Designing a minibinder against pathogenesis-related protein 1

The target is pathogenesis-related protein 1 from flowering plants: MKQRMTTEFCKMLLCSLMMITLGMANARHPDDWLHAHNGIRIQMGLPALAWDDKLADYAKWYANERRGDCRLEHSDTPFGENLAWADYDMKGSEAIQMWIDEVKDYDYNSNTCRVPDMCGHYTQVVWRNTARVGCARVKCHNGNTFFTCNYDPPGNFVGAKPF

The starting binder has 80 residues: QVPGEAILRLPRQSSDEANAELYRAAVDEAVRVARNGEVRRIRFDFDRDRIPQELFEAGVAFIRSQPLPGLESLVFLQRR

Modelled complex:
Amino acid sequence: MKQRMTTEFCKMLLCSLMMITLGMANARHPDDWLHAHNGIRIQMGLPALAWDDKLADYAKWYANERRGDCRLEHSDTPFGENLAWADYDMKGSEAIQMWIDEVKDYDYNSNTCRVPDMCGHYTQVVWRNTARVGCARVKCHNGNTFFTCNYDPPGNFVGAKPF
Amino acid sequence: QVPGEAILRLPRQSSDEANAELYRAAVDEAVRVARNGEVRRIRFDFDRDRIPQELFEAGVAFIRSQPLPGLESLVFLQRR
């Protein structure tokens, strides 16, 4: 009885915590997206990124510029930039996770990707010398989602390893 | 690995024509793989700057026009 009650209580608490966490994550966009980056960085022993309001303002400006056409096209920026596009209400944390998932194709020793040049989102996320991040998410006029993050200092220098 | 996700990775080609052909082939492959009803999300990882906007949009429209049971979403990631 004691173990059965504990198990049921834990399941109910986890569901409640998941619902509360999802609600709080949706209400606290910067922390949600920052934590998505820093989860992998802390796991790898890298310095945590700091959220930068100026990078976020740039990201917000650019995402708003794309609301009309939703073009998945890099901005003209001196910062690092990761982009994602979806035909549904994609969360920024989902996009960041898809960027991080490139790690399964990345070989650190040779600094290469199993599909050439297709690990650059991951390597930017875990770029040791990058100190700051700012992101924005918009729903385009056609209902699609555009998500952008900017990084300073930029990463992904040719020939350099991310860490 | 996310269950029900088909991932199409399009490495950069040496010409605009080759990149366009690769995109068209990837769109056809995505539809072919998704036809069995076990694909919930199709994801493209590509160099968007090598694809004309009208071709990109035509590919999206073509996939959306297909009878793909179970398909819930499309995602495109722009490589750096």

The site centers on a target strand running from Glu81 to Ala86, flanked by loops and by helical residues including Met98, Trp99 and His121. The binder's third strand lies alongside it, pairing backbone to backbone with target Trp85 and Asp87. All structures and binding changes here are computed, not measured in a lab. Each variant is compared with the parent, the best design up to that point.

Is it true that R79E would leave binding unaffected? No, predicted binding drops. Binder Arg79, on the third strand, forms a salt bridge with target Asp117. Glutamate gives this up and, despite hydrogen bonds to target Gly120 and His121, sits near target Glu102. Repulsion in this acidic neighborhood is a plausible cause.

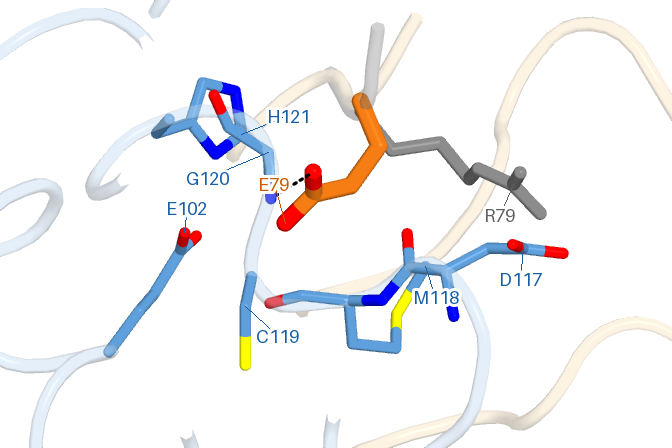
R79E near target Glu102, Asp117 and His121, with the old side chain gray, the new one orange and target residues blue. Each close-up shows one of several predicted models, with close polar atoms joined by dashes; only those that persist from model to model count as bonds in the text.

Would S73T/Q78R make a stronger or weaker binder? Weaker, by prediction. In the parent's third strand, Ser73 touches target Tyr88, while Gln78 fits against target Leu72, His74 and Leu83. The variant cannot be placed with confidence, so its contacts offer no explanation.

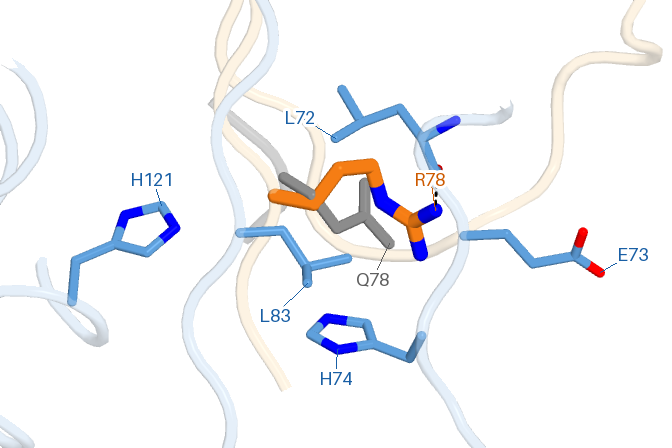
Q78R with target Leu72, His74, Leu83 and His121.

Should R80L be considered a downgrade? Yes, a predicted downgrade. Arg80, the binder's last residue, hydrogen-bonds to target Gln124. Leucine rests against target Glu81 and Asn156, but its side chain cannot hydrogen-bond, which may suit this polar patch poorly. Binder Gln78 gains backbone pairing with target Leu83, apparently too little to compensate.

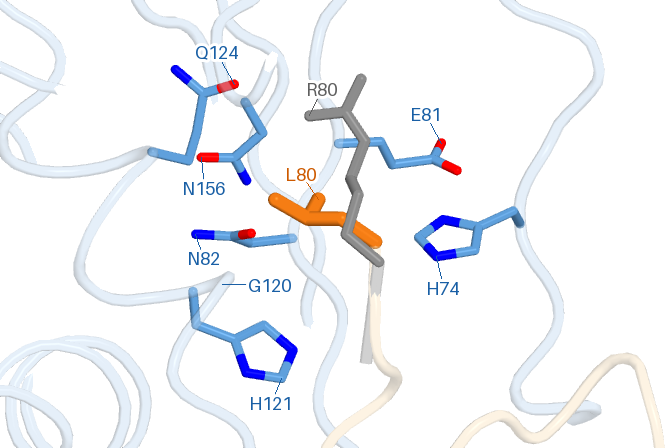
R80L with target Glu81, Gln124 and Asn156.

Is R41W/F56L/R80E a gain, a loss or a wash? A large predicted loss. The replacements remove the second strand's Arg41 from target Met98, shrink the second helix's Phe56 against target Trp85, and reverse the terminal charge near target Glu81. Any could hurt, but the variant's pose is too uncertain to tell.

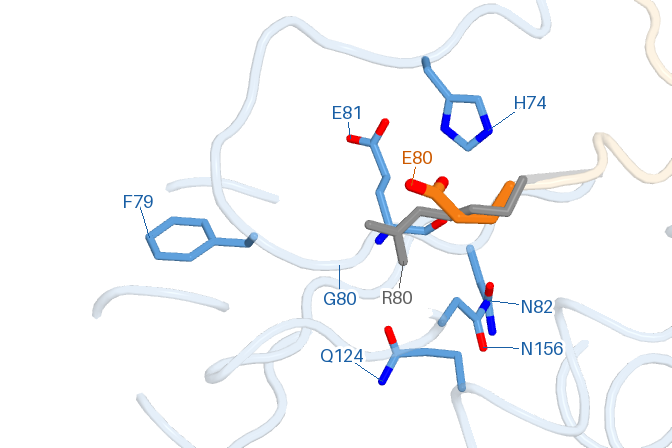
R80E, laid onto the earlier design's pose, with target Glu81, Gln124 and Asn156.

Would S73R/R79F leave binding unchanged? No, predicted binding rises, and this becomes the parent. Binder Arg73 keeps the contact with target Tyr88 and adds a salt bridge to target Glu94. Binder Phe79 gives up the bridge to target Asp117 but lies against that residue and target Met118, Gly120 and His121. That bridge therefore seems dispensable when an uncharged ring covers the patch, although either replacement could account for the gain.

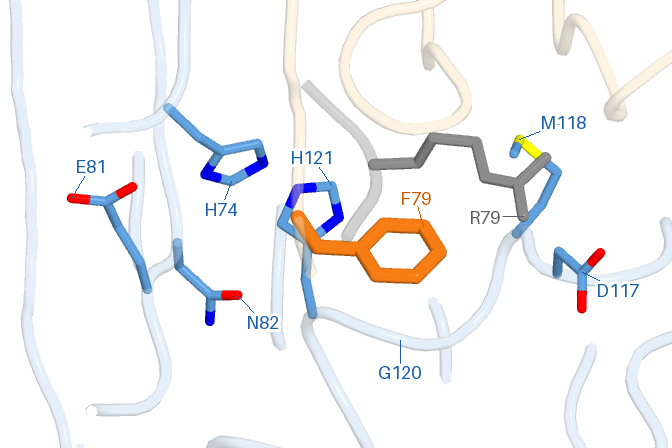
R79F with target Asp117, Met118, Gly120 and His121.

If R12Y/L77F/Q78F were made, would the binder be stronger or weaker? Much weaker, the prediction says. Binder loop residue 12 loses its faint touch on target Asp117, and neighboring Pro11 leaves target Val115. Binder Phe77 adds target Ala95, Met98 and His121 to leucine's contacts with Ala84 and Trp99, while Phe78 keeps glutamine's partners. The contacts do not explain so large a drop, though adjacent rings might crowd the strand.

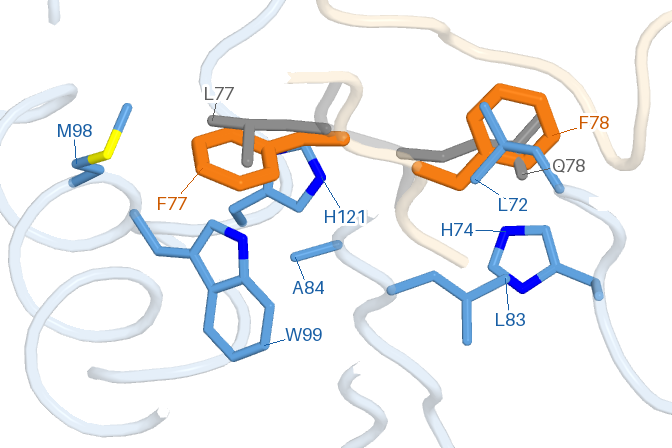
L77F and Q78F with target Leu72, His74, Ala84, Met98 and Trp99.

Is D49Y/F56V a step down from the parent? Yes, it is expected to bind less well. Binder loop residue Asp49 only grazes the target, and tyrosine finds no lasting partner. Binder Phe56 covers target Leu72 and Trp85, which the shorter valine no longer reaches, and binder Leu74 also leaves Trp85. Lost hydrophobic cover is the likelier cause.

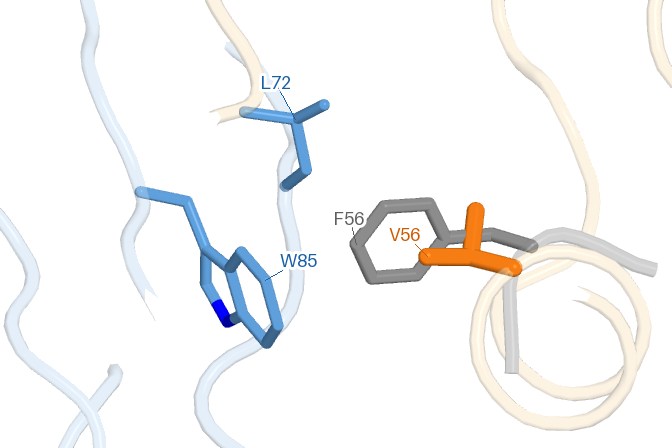
F56V with target Leu72 and Trp85.

Gain, loss or wash for L74F/R80Q? A large computed loss. Binder Leu74 pairs its backbone with target Asp87 and touches target Trp85, whereas phenylalanine only brushes target Asp87 and Tyr88. Binder Gln80 loses arginine's hydrogen bonds to target Ser75, Thr77, Glu81 and Asn156, bonding to His74 instead. Binder Arg73 also loses its salt bridge. Both ends of the strand appear to loosen.

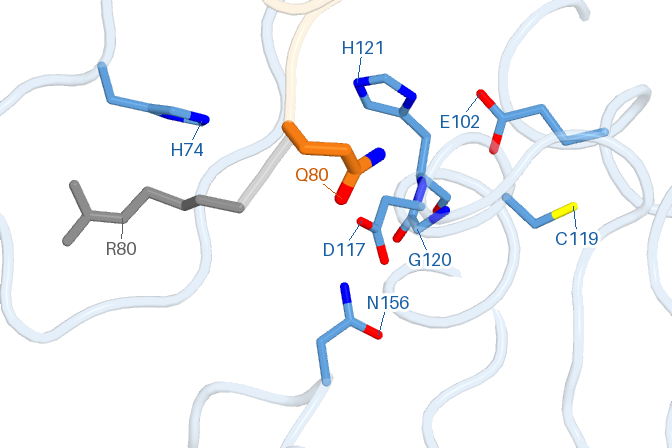
R80Q with target His74, His121 and Asn156.

Is it true that L74I/Q78D would make no difference? No, modelled binding improves, and both replacements carry forward. Binder Ile74 leaves target Trp85 but preserves the backbone pairing with Asp87, and its branched side chain generally suits strands. Binder Asp78 loses target Leu83 but hydrogen-bonds to target His74, while binder Arg48 gains a bond to the backbone of target Leu72. The replacements' separate effects are unknown.

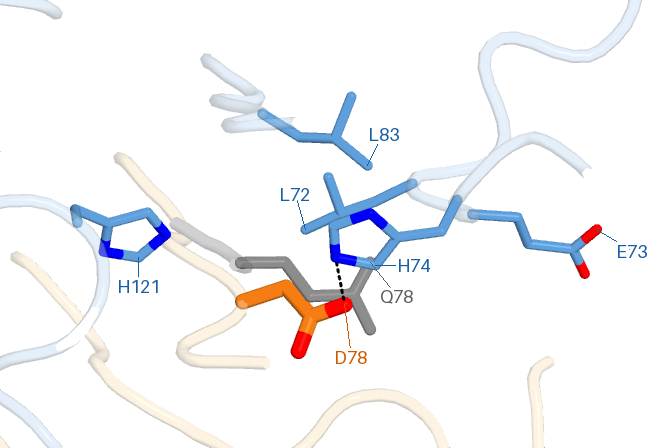
Q78D with target Leu72, His74, Leu83 and His121.

Would you call the N36T variant stronger or weaker? Stronger, as predicted, so it is kept. Position 36 lies in the binder's first helix, and neither asparagine nor threonine makes lasting contact with the target. The contacts do not explain the gain.

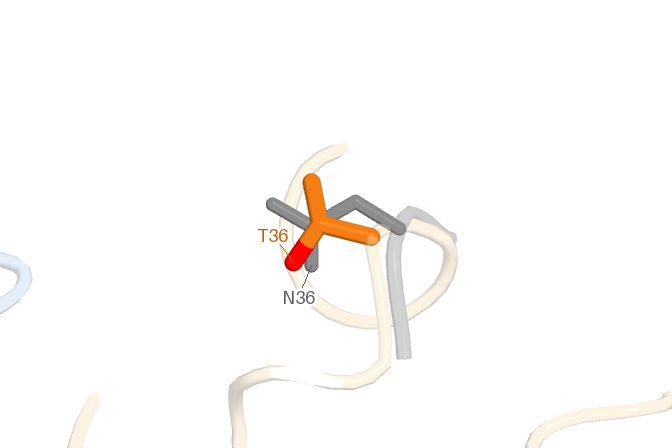
N36T, with no target residue close enough to draw.

Should D47G count as a downgrade? No, it is a predicted upgrade and becomes the parent. Binder Asp47 has no stable target partner, and glycine merely grazes target Met118. Elsewhere, binder Pro11 gains target Met118 and Phe56 gains target Leu72, while Asp45 leaves Met118 and Arg12 loses its bridge to target Asp117. Glycine may let its loop settle differently, or removing a negative charge may help near an acidic surface.

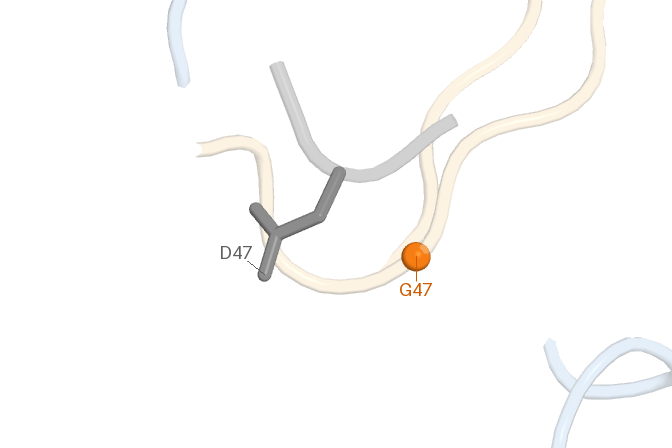
D47G, with the old binder laid onto the new pose and no target residue close enough to draw.

Does R9L/D49I/D78Q come out as a gain, a loss or a wash? A predicted gain, and all of it carries forward. Leu9, on the binder's first strand, loses arginine's bridge to target Asp105 but stays against the hydrophobic target Val115 and Met118. Binder Ile49 has no persistent contact, though its neighbor Arg48 gains a bridge to target Asp117. Restored Gln78 keeps aspartate's partners, minus the hydrogen bond to target His74. Shedding acidic residues may help, and Asp78 is evidently not essential.

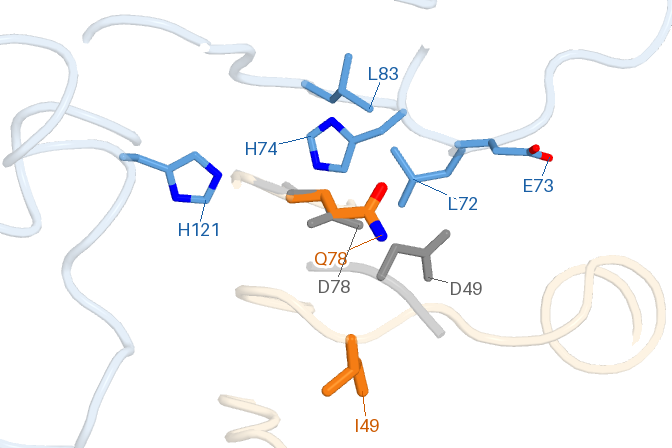
D78Q and D49I with target Leu72, Glu73, His74 and Leu83.

Would R12P/R80S leave binding unaffected? Yes, essentially, in the prediction, and the parent stays. Binder Pro12 gains contact with target Asp117 as binder Arg48 loses its bridge there. Binder Ser80 gives up the salt bridge to target Glu81 but keeps backbone bonds to Glu81 and Asn156. Those bonds may matter more than the charge.

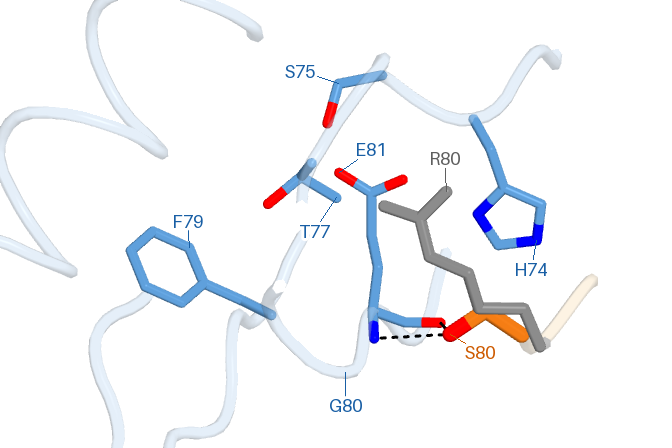
R80S with target His74, Ser75 and Glu81.

Would R73K give a stronger or weaker binder? Neither; predicted binding is comparable, so arginine stays. Binder Lys73 still leans on target Tyr88 but makes no bridge to target Glu94, suggesting that this bridge contributes little.

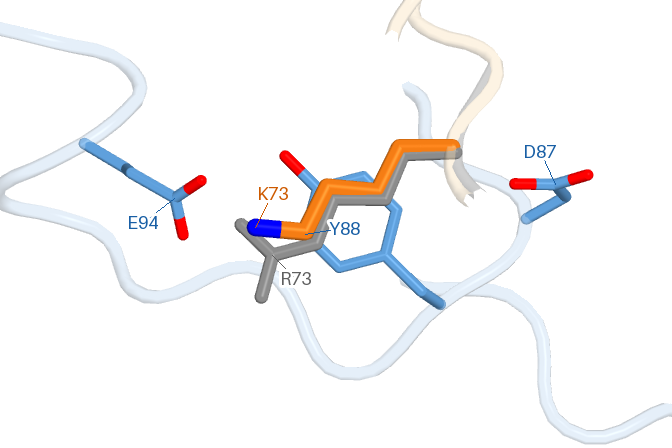
R73K with target Asp87, Tyr88 and Glu94.

Is R50W/F76T/L77I a downgrade from the parent? Yes, a large predicted one. Trp50, in a binder loop, loses arginine's salt bridge to target Glu73. Binder Thr76 still meets target Leu72 and Trp85, but with a much smaller side chain, and Ile77 keeps leucine's partners. Binder Arg48 leaves target Asp117, and Phe79 leaves target Met118. Lost bridges and thinner hydrophobic cover could both contribute.

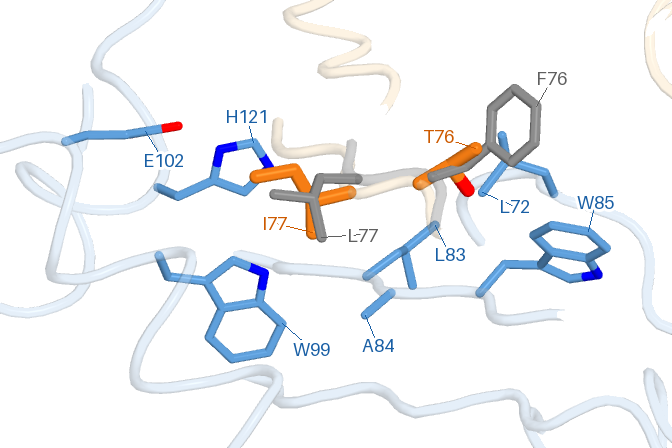
F76T and L77I with target Leu72, Ala84, Trp85 and Trp99.

Gain, loss or wash for E72K? A predicted wash, and the replacement is not kept. Binder residue 72, just before the third strand, only skims target Asp87 with either charge, probably too lightly to matter.

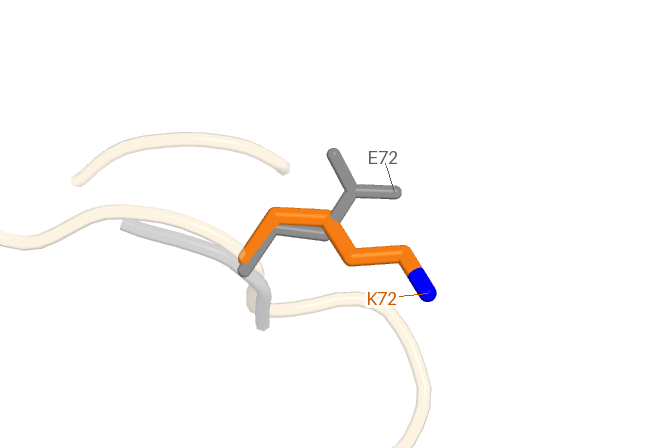
E72K, with no target residue close enough to draw.

The best design overall carries R9L/N36T/D47G/D49I/S73R/L74I/R79F. It has a confidently modelled interface and is predicted to bind far better than the start.

Its sequence is: QVPGEAILLLPRQSSDEANAELYRAAVDEAVRVARTGEVRRIRFDFGRIRIPQELFEAGVAFIRSQPLPGLERIVFLQFR

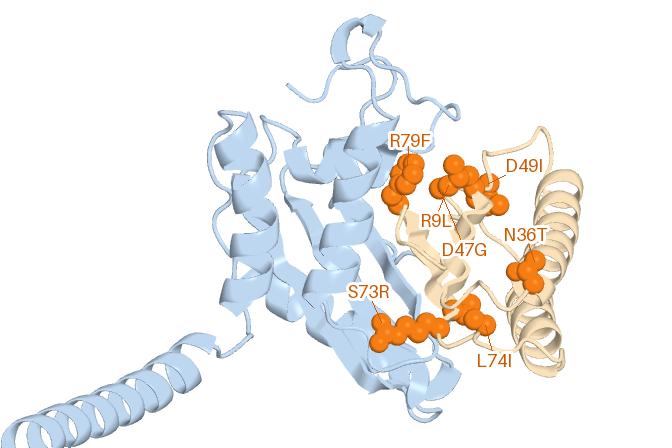
The final complex, with the target pale blue, the binder pale orange and side chains that differ from the start as orange spheres.

The predictions favor a binder strand paired with target Leu83, Trp85 and Asp87 through binder positions 78, 76 and 74. They favor Ile or Leu at 74, Phe at 56 and 76 over target Leu72 and Trp85, Leu77 against target Met98 and Trp99, Gln or Asp at 78, and Phe79 against target Met118 and His121. At the edges, binder Leu9 suits target Val115 and Met118, Arg or Lys serves at 73 beside target Tyr88, and Arg or Ser at 80 holds the backbone bonds near target Glu81.

The predictions disfavor Glu at binder position 79 and Leu at 80. On evidence from combined replacements only, they also argue against smaller side chains at 56 and 76, aromatic rings at 74, 77 and 78, Arg at 78, and Glu or Gln at 80.